What Makes a Binder Better Against a Vibrio Flagellar Rod Protein Domain

The target is the flagellar basal body rod protein N-terminal domain-containing protein from Vibrio, and the binder is a small two-helix protein.

Target sequence: MIDEITTRLLVLSMDMQQYKQQVTAVNVANVNTAGYTAKTVNFDTVLESLSQSHTRTELMQRIGAYQGERIEDLADVRDNHKHQSVKLDEEVLASSQAAGKYQTMAELLNRRLGLVRMGIKG
Starting binder sequence: MSESEKKAAIARFVRLLISAAKELVDEVARDPDLDEEEKREARRVIIETIAVIAEFFGPDARSLFRALL

Computed backbone of the complex, before any changes:
């Protein structure tokens, strides 16, 4: 009944947004730390791998492999190359954007789970 | 991977997502326990979910999703 691919992609995407928020929180906590360089995070390696799927079966297999991993192990984390100090307004904006996407995805997931509970165990 | 190969991979992936979305929309349309408003809301949720996912693959993927839907 519930499409497994879209549910799993939604969960993976929510984990990505939550991790982005964690990284911005660490950057904010270090706004006054000498020598600290803000970190940026992307998930381009995972997304490229998923985009190489040719069938729904192959896509499901790739998603399944990632859902056993911790999200921090899937992230591409790097220093901001400008050696800029933490820019608080930029970090707060990035965190807000990630939180908004997370809330939208959580709402979508809850609606899908509500449909499952009404009709199907599990 | 070349830029052309990347675009082809993204298009193929978006078509897989659209196929999954269409199946789920069809299941919603056939659900006798949902009224018309509930069906409309469920379709909106499904489409928005896939649009959000496509956004991770870049503006080309999101635009292609909208064009094919």
């Amino acid at each position: 009944m519930i499409d497994e691919i879209t549910t799993r992609l939604l969960v993976l995407s929510m984990d990505m947004q939550q991790y982005k928020q964690q990284v911005t929180a660490v950057n904010v906590a270090n706004v006054n730390t000498a020598g600290y360089t803000a970190k940026t995070v992307n998930f381009d390696t995972v997304l490229e791998s998923l985009s190489q799927s040719h069938t729904r079966t192959e896509l499901m297999q790739r998603i399944g492999a990632y859902q056993g991993e911790r999200i921090e192990d899937l992230a591409d984390v790097r220093d901001n190359h400008k050696h800029q100090s933490v820019k608080l307004d930029e970090e707060v904006l990035a965190s807000s954007q990630a939180a908004g996407k997370y809330q939208t995805m959580a709402e979508l997931l809850n609606r899908r789970l509500g449909l499952v509970r009404m009709g199907i165990k599990g | 991977m070349s830029e052309s190969e990347k675009k082809a991979a993204i298009a193929r992936f978006v078509r897989l997502l659209i196929s999954a979305a269409k199946e789920l929309v069809d299941e919603v349309a056939r659900d006798p326990d949902l009224d018309e408003e509930e069906k409309r809301e469920a379709r909106r949720v499904i489409i928005e979910t896939i649009a959000v996912i496509a956004e991770f693959f870049g503006p080309d993927a999101r635009s292609l999703f909208r064009a094919l839907l």

Structures and outcomes alike are computed here, not measured, so experiments could show different effects on binding.

Q: The first round makes one replacement in the binder's helix 1, Glu23 to Asp. Does this variant show enhanced predicted affinity over the starting design?

A: No, the predicted affinity is comparable, and the starting design remains the working design. Glu23 forms a salt bridge with the target's Arg56, and Asp23 forms one too. Asp is shorter but carries the same negative charge, which probably explains why so little changes.

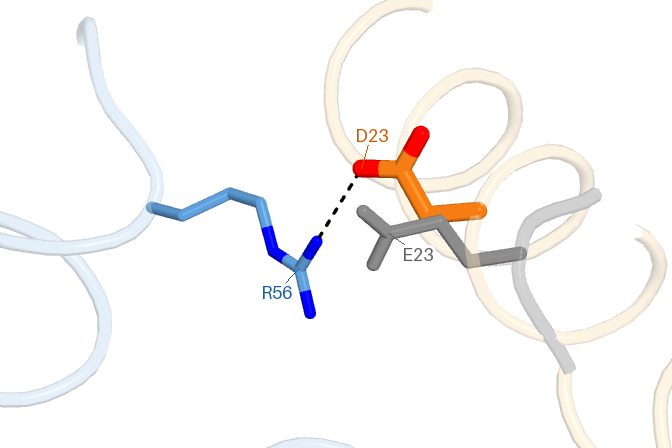
Binder Glu23 to Asp beside the target's Arg56, with the old side chain in gray, the new one in orange and the target's residues in blue. Dashes in these pictures mark polar contacts in a single prediction; the text goes by what most predictions agree on, which may be fewer bonds.

Q: The next round combines Leu17 to Asp and Glu23 to His in helix 1 with Glu48 to Tyr and Phe56 to Tyr in helix 2. Relative to the working design, would this set be expected to raise or lower binding?

A: Lower it, by prediction, so none of the four is kept. In the working design, Phe56 packs against the target's Ser13, Gln17 and Met105, Glu23 pairs with Arg56, and Leu17 and Glu48 only graze Leu9 and Leu108. The model settles on no reliable arrangement for the variant, so its new contacts can't be read. One plausible cost is the charge that Asp17 brings near the nonpolar Leu9, but nothing here separates the four replacements.

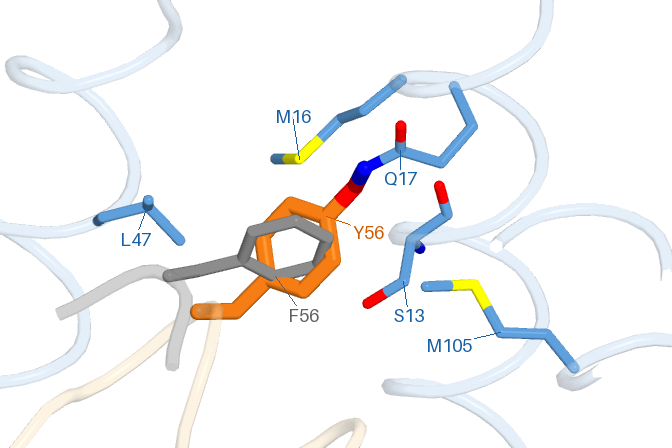
Binder Phe56 to Tyr, with the target's Ser13, Met16, Gln17, Leu47 and Met105.

Q: Now take Met1 to Tyr in the leading loop, Leu16 to Tyr in helix 1 and Phe56 to Leu in helix 2. Do they improve or worsen predicted binding to the target?

A: Neither; the set looks neutral by prediction, and the working design stands. Tyr1 now packs on the target's Gln52, where Met1 made only slight contact. Tyr16 trades Ser53 and Thr55 for Arg56 and Leu59. Leu56 keeps Ser13 but gives up Gln17 and Met105, and the binder's Arg12 loses its hydrogen bond to the backbone of Ser53. Gains from the larger Tyr side chains may offset the losses.

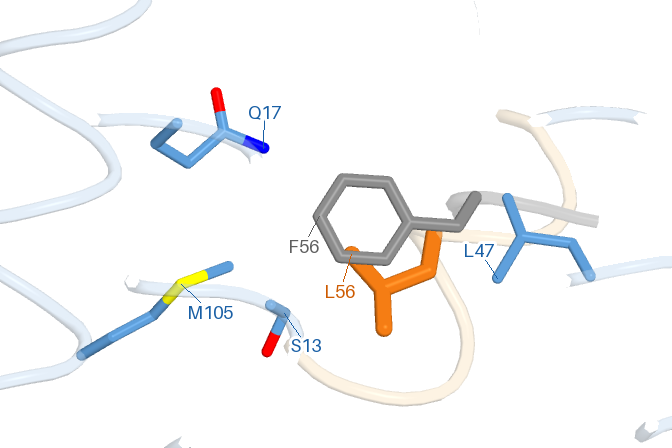
Binder Phe56 to Leu, with the target's Ser13, Gln17, Leu47 and Met105.

Q: Three replacements fall in helix 1 this time: Arg12 to Met, Phe13 to Gln and Ala20 to Asn. Does the variant weaken or strengthen the predicted association with the target?

A: It weakens it, according to the prediction, and the working design is unchanged. Before the round, Arg12 hydrogen-bonds to the backbone of the target's Ser53 and packs on His54, Phe13 packs on Leu50, Ser51 and Leu59, and Ala20 lightly meets Asp3 and Arg56. The variant's placement is too uncertain to give new contacts. Gln13 swaps an aromatic ring for a polar side chain facing two leucines, a likely cost, though the three arrive together.

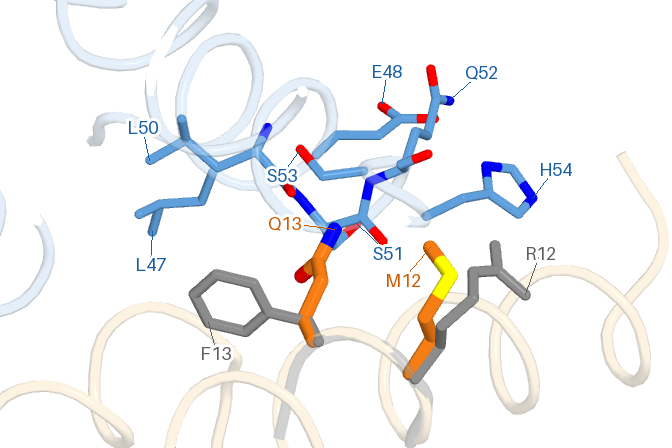
Binder Phe13 to Gln and Arg12 to Met, laid onto the earlier design's pose, near the target's Leu47, Leu50, Ser51, Ser53 and His54.

Q: Glu23 to Tyr, Leu24 to Lys and Glu48 to Asp: good idea or bad idea for binding?

A: Neither, really; predicted binding holds steady, and the working design stays put. Tyr23 loses the salt bridge with the target's Arg56 and finds no lasting partner. Lys24 still packs on Asp3, as Leu24 does. Asp48 gains a salt bridge with Arg111, where Glu48 merely brushes Leu108. One charge pairing is lost and another appears, which may be why the round comes out level.

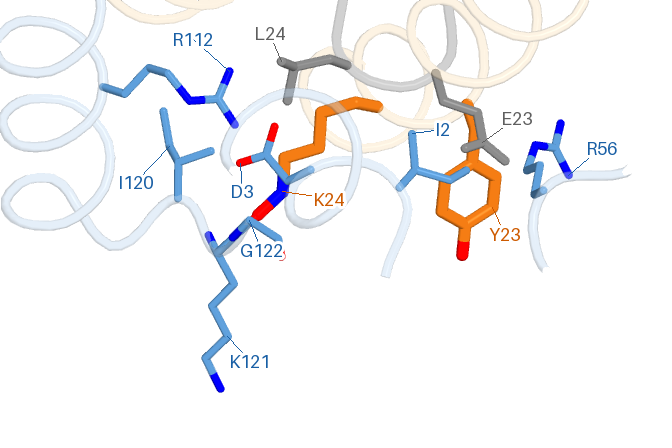
Binder Leu24 to Lys and Glu23 to Tyr, near the target's Ile2, Asp3, Arg56 and Arg112.

Q: Consider Leu17 to Ile in helix 1 with Val45 to Ala and Phe57 to Leu in helix 2. Would they help or hurt the predicted interaction with the target?

A: Hurt, the prediction says, and all three are dropped. Val45 packs on the target's Leu108 and Arg111, Phe57 on Leu47 and Leu50, and Leu17 just touches Leu9. The variant gets no dependable pose, so its contacts stay unknown. Ala45 and Leu57 are both smaller than what they replace, so lost nonpolar surface is a reasonable suspicion, but the round can't say which matters.

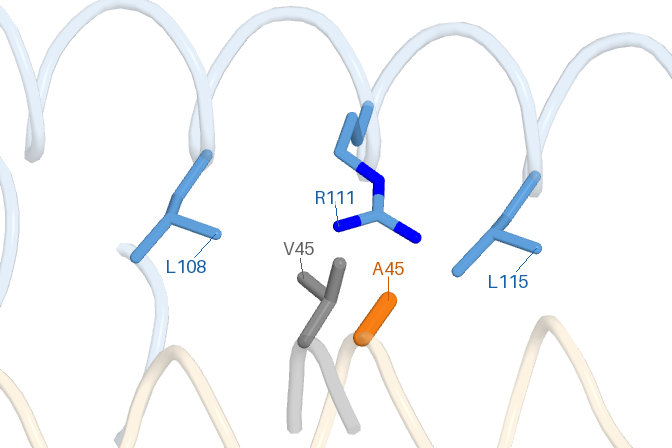
Binder Val45 to Ala, with the target's Leu108, Arg111 and Leu115.

Q: Arg12 to Met returns, this time as the only replacement. Does it show enhanced predicted affinity over the working design?

A: No, comparable by prediction, and the working design keeps Arg12. Met12 only skims the target's Ser53 and His54, while Arg12 packs on His54 and hydrogen-bonds to the backbone of Ser53. The lost contacts alone would suggest a penalty, and they don't explain why none is predicted. The result does suggest that the earlier loss with Met12, Gln13 and Asn20 came mainly from the other two replacements, or from the combination.

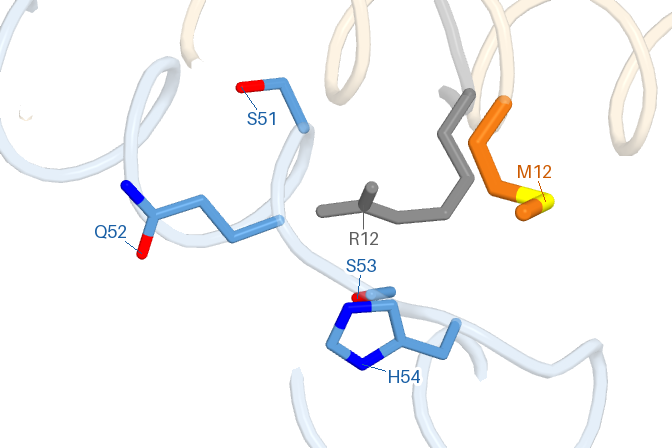
Binder Arg12 to Met, with the target's Ser51, Gln52, Ser53 and His54.

Q: Two replacements put aromatic rings in helix 2: Val45 to Tyr and Ile50 to Tyr. Relative to the working design, would the pair raise or lower predicted binding?

A: Raise it, and by a large margin in the prediction; both are carried forward into the working design. Tyr45 keeps the target's Leu108 and Arg111, adds Ile2, Arg112 and Leu115, and hydrogen-bonds to the backbone of Leu108. Tyr50 still packs on Thr6 and now hydrogen-bonds to it. The binder also shifts its pose, losing Arg12's contacts with Ser53 and His54 while Met1 and Lys6 reach Asp44. Larger side chains that can both pack and hydrogen-bond probably contribute, though the pair isn't separated.

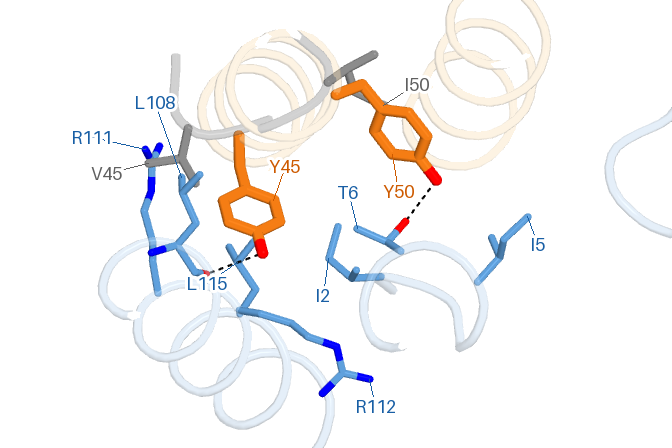
Binder Val45 to Tyr and Ile50 to Tyr, with the target's Ile2, Thr6, Leu108, Arg111, Arg112 and Leu115.

Q: Back in helix 1, the replacements are Leu16 to Thr, Leu24 to Met and Glu27 to Asp. Do they improve or worsen predicted binding?

A: Neither; the prediction is neutral, and the working design is unchanged. Leu16 packs on the target's Ser53, Thr55 and Leu59; Thr16 keeps only Ser53 but hydrogen-bonds to its backbone. Met24 still packs on Asp3, and Asp27 preserves the salt bridge with Arg56. The new hydrogen bond may compensate for the packing that the smaller Thr gives up.

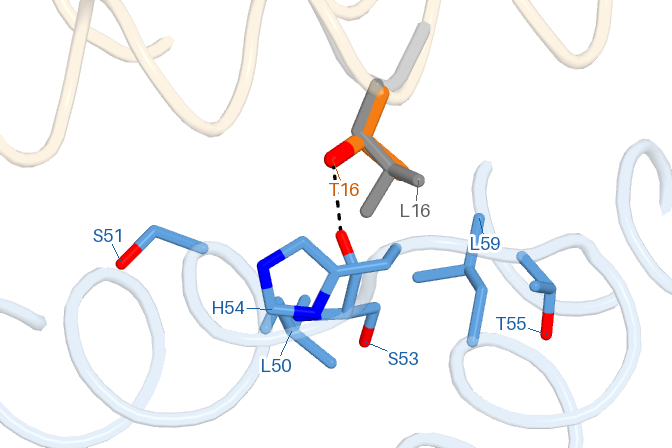
Binder Leu16 to Thr, with the target's Ser53, His54, Thr55 and Leu59.

Q: Phe13 to Val in helix 1 joins Glu41 to Tyr in helix 2. Does this variant weaken or strengthen the predicted association?

A: It weakens it severely, by prediction, and neither replacement is kept. Phe13 packs on the target's Leu47, Leu50 and Ser51, while Val13 makes only faint contact with Leu50, Ser51 and Leu59. Tyr41 gains packing on Leu115. Elsewhere, Arg12's hydrogen bond to Ser51 and Glu27's salt bridge with Arg56 disappear. The smaller, ringless Val13 likely leaves the leucines poorly covered, but Tyr41 can't be cleared of blame.

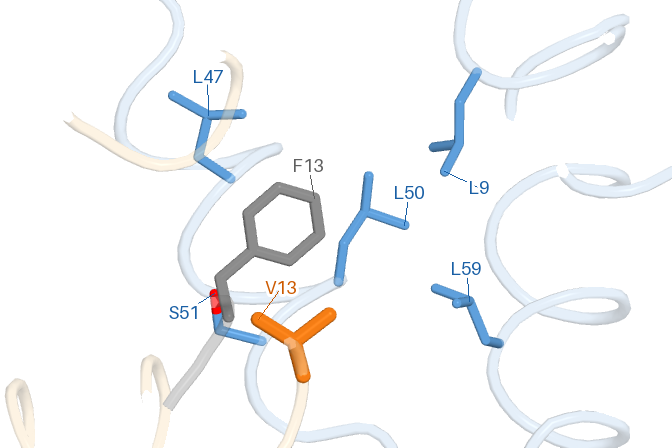
Binder Phe13 to Val, with the target's Leu9, Leu47, Leu50, Ser51 and Leu59.

Q: Phe56 to Ile stands alone in this round. Good idea or bad idea for binding?

A: Good idea; predicted affinity rises, and Ile56 joins the working design. The contacts don't explain it. Phe56 packs on the target's Met16, Gln17 and Phe43, whereas Ile56 packs only on Ser13. Still, with no other replacement present, the predicted gain belongs to this one.

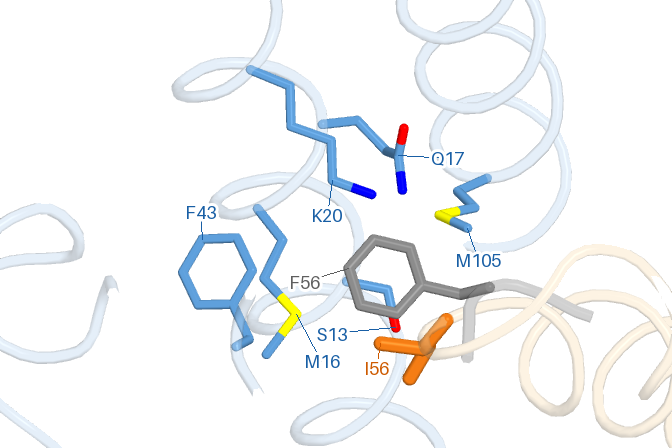
Binder Phe56 to Ile, with the target's Ser13, Met16, Gln17, Phe43 and Met105.

Q: Helix 2 takes four replacements together: Glu38 to Asp, Ala42 to Gln, Thr49 to Ile and Val52 to Ala. Would they help or hurt the predicted interaction?

A: Help, by prediction, and all four enter the working design. Ile49 keeps the target's Leu10 and Leu108 and adds Ile2. Gln42 hydrogen-bonds to the backbone of Met1, where Ala42 has no steady partner. Ala52 loosens its hold on Met105 and Leu108 and drops Thr104, and Asp38 finds nothing lasting. The binder's Glu27 also loses its salt bridge with Arg56. Ile49's more nonpolar side chain is a likely contributor, but the gain belongs to the group.

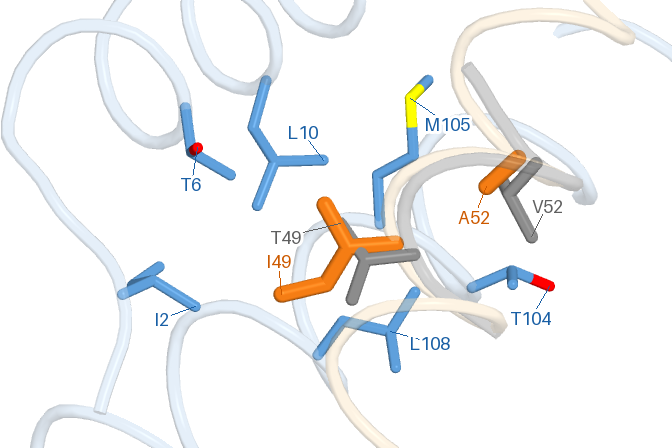
Binder Thr49 to Ile and Val52 to Ala, with the target's Ile2, Leu10, Thr104, Met105 and Leu108.

Q: Lys6 to Arg and Ala20 to Leu in helix 1 are paired with Glu48 to Ala in helix 2. Does the variant show enhanced predicted affinity over the working design?

A: Yes, enhanced by prediction, and all three are carried forward. Arg6 keeps both the packing and the salt bridge that Lys6 has with the target's Asp44. Leu20 packs on Leu59, where Ala20 only grazes Arg56. Ala48 gives up a salt bridge with Arg111 and packs on Leu108 instead, and Gln42 loses its hydrogen bond to Met1. Added nonpolar contact from Leu20 may help, though the three aren't tested apart.

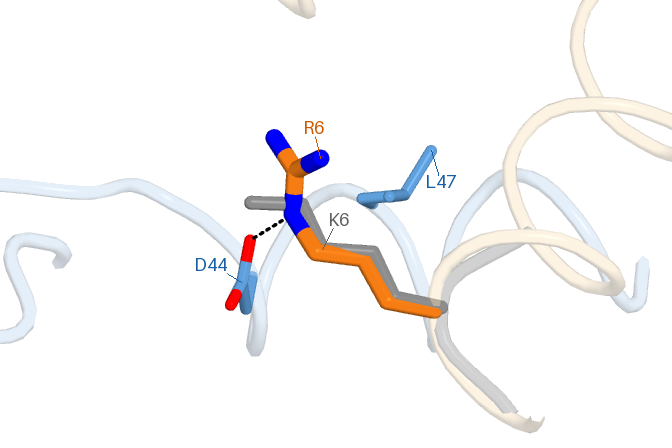
Binder Lys6 to Arg, with the target's Asp44 and Leu47.

Q: Tyr45 to Leu now comes with Ile56 to Phe. Relative to the working design, would this raise or lower predicted binding?

A: Lower it, the model predicts, so Tyr45 and Ile56 stay. Leu45 still packs on the target's Leu108, Arg111, Arg112 and Leu115, but loses Ile2 and the hydrogen bonds to the backbone of Leu108 and Arg112. Phe56 exchanges Ser13 and Met105 for Met16, Lys20 and Phe43 while keeping Gln17. Leu has no hydroxyl to replace those hydrogen bonds, a likely part of the loss, though two replacements share it.

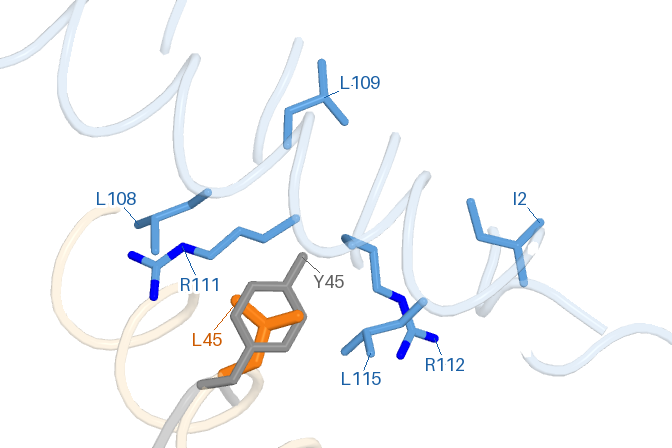
Binder Tyr45 to Leu, with the target's Ile2, Leu108, Arg111, Arg112 and Leu115.

Q: Two acids enter helix 2: Tyr45 to Asp and Ile53 to Glu. Do they improve or worsen predicted binding?

A: They worsen it badly, by prediction, and the working design is unchanged. Asp45 forms a salt bridge with the target's Arg111 and still packs on Leu115, but loses Ile2, Leu108, Arg112 and both backbone hydrogen bonds. Glu53 keeps Leu9 and Leu10 and even adds hydrogen bonds to Ser13 and the backbone of Leu10. Placing a charge against those leucines is probably costly, but the round doesn't divide the damage between the two.

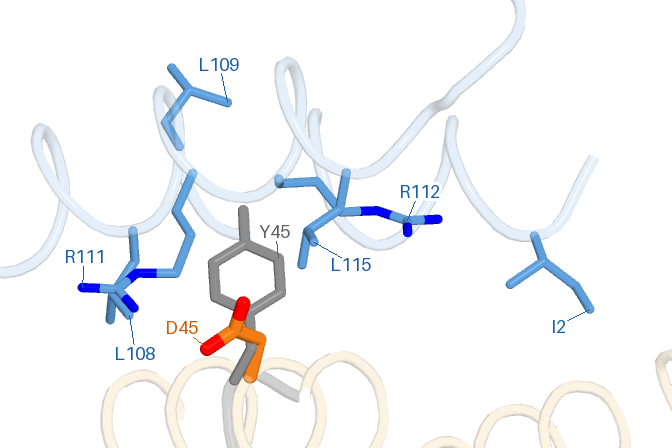
Binder Tyr45 to Asp, with the target's Ile2, Leu108, Arg111, Arg112 and Leu115.

Q: Glu41 to Asp is the lone replacement here. Does it weaken or strengthen the predicted association with the target?

A: It does neither, by prediction, and the working design keeps Glu41. Glu41 has no steady contact with the target, and Asp41 only brushes Arg111. A like-charged replacement at a site with so little contact would be expected to change little.

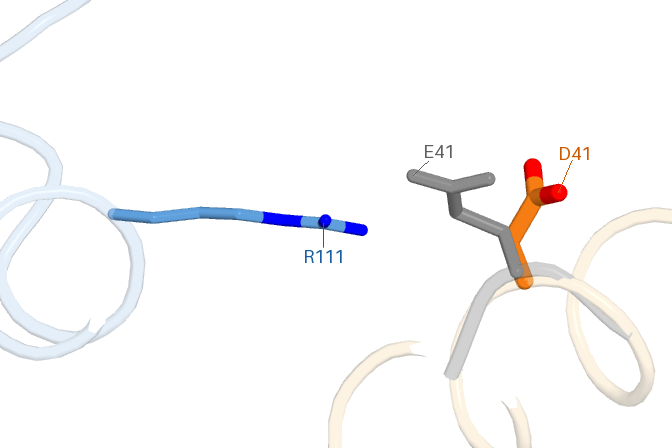
Binder Glu41 to Asp, with the target's Arg111.

Q: Leu16 to Phe and Ile56 to Phe add a ring to each helix. Good idea or bad idea for binding?

A: Neither, really; predicted binding holds steady, and the working design stands. Phe16 keeps the target's Leu59 and adds Ser53, His54 and Thr55. Phe56 makes the same exchange as it did alongside Leu45, while Arg12 loses its contacts with Ser51. Phe16's extra packing may balance the losses. Since Phe56 is tolerated here, Leu45 looks the likelier source of the earlier drop, unless Phe16 is compensating.

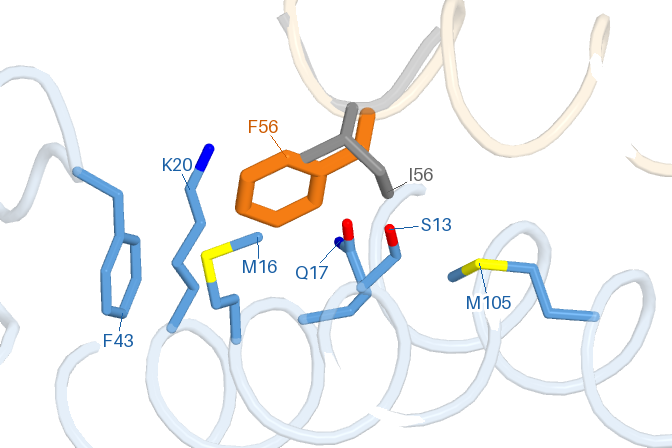
Binder Ile56 to Phe, with the target's Ser13, Met16, Gln17, Lys20, Phe43 and Met105.

Q: Phe13 to Leu, Tyr45 to Phe and Ile49 to Val are tried together. Would they help or hurt the predicted interaction?

A: Hurt, by prediction, and none is adopted. Leu13 keeps the target's Leu47 and Leu50 and adds Ser51. Phe45 retains most of Tyr45's packing but loses Leu115 and the hydrogen bonds to the backbone of Leu108 and Arg112. Val49 keeps Leu10 and Leu108 but not Ile2. The missing hydroxyl at position 45 is a plausible cause, with the blame still shared among three.

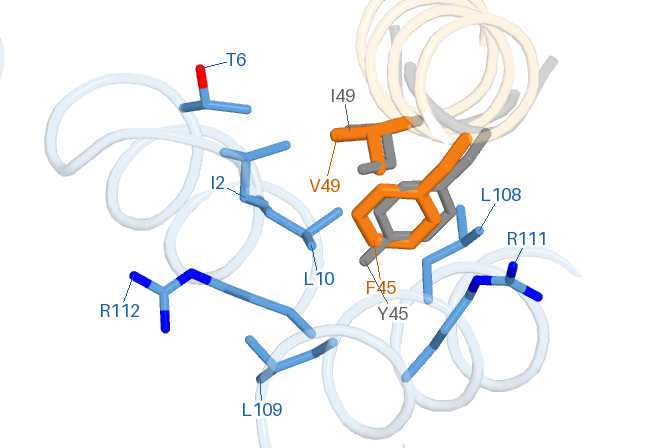
Binder Tyr45 to Phe and Ile49 to Val, with the target's Ile2, Leu10, Leu108, Arg111 and Arg112.

The overall best is therefore the working design that took in Arg6, Leu20 and Ala48, on top of Tyr45, Tyr50, Ile56, Asp38, Gln42, Ile49 and Ala52. It is predicted to bind far better than the starting design.

Final binder sequence: MSESERKAAIARFVRLLISLAKELVDEVARDPDLDEEDKREQRRYIIAIYAAIAEIFGPDARSLFRALL

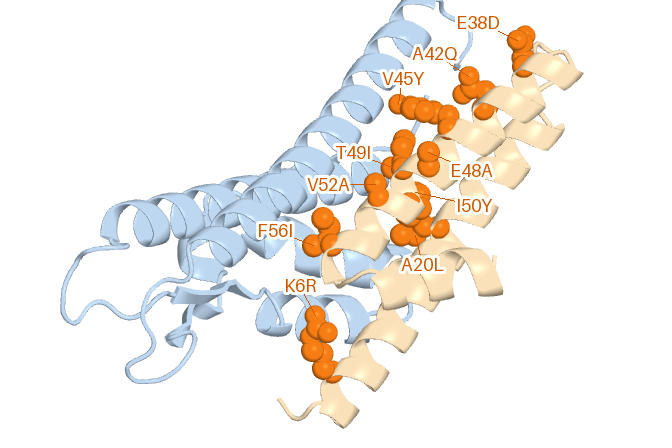
The whole final complex, with the target in pale blue, the binder in pale orange and the side chains that differ from the start as orange spheres.

What does this target want from a binder? In helix 2, the predictions favor Tyr at position 45, which packs around the target's Leu108, Arg111, Arg112 and Leu115 and hydrogen-bonds to the backbone. Ala, Leu, Asp and Phe there all belong to rounds with lower predicted binding, though never alone. Tyr50, beside Thr6, arrives with Tyr45 and shares its credit.

Nonpolar side chains suit the neighboring sites. Ile49 meets Ile2, Leu10 and Leu108, and Ile53 meets Leu9 and Leu10, where an acid is best avoided. Ile56 has the clearest support, having been predicted better than Phe by itself, although Phe56 later comes out level in company with Phe16.

In helix 1, Phe13 covers Leu47 and Leu50, and the predictions favor keeping it: Gln, Val and Leu each appear in a losing group. A positive side chain at position 6 suits Asp44. Leu20 offers packing on Leu59, but its own share of the predicted gain is unknown.

Other sites look forgiving. Position 16 accepts Tyr, Thr or Phe in level rounds, position 24 accepts Lys or Met, and Met12 is tolerated in the starting design. At position 23, Asp preserves the salt bridge with Arg56, and even Tyr appears in a level round, so that bridge may not be essential. The predictions favor spending changes on a well-packed helix 2 while leaving Phe13 in place, and being wary of charge or lost bulk where the target is nonpolar.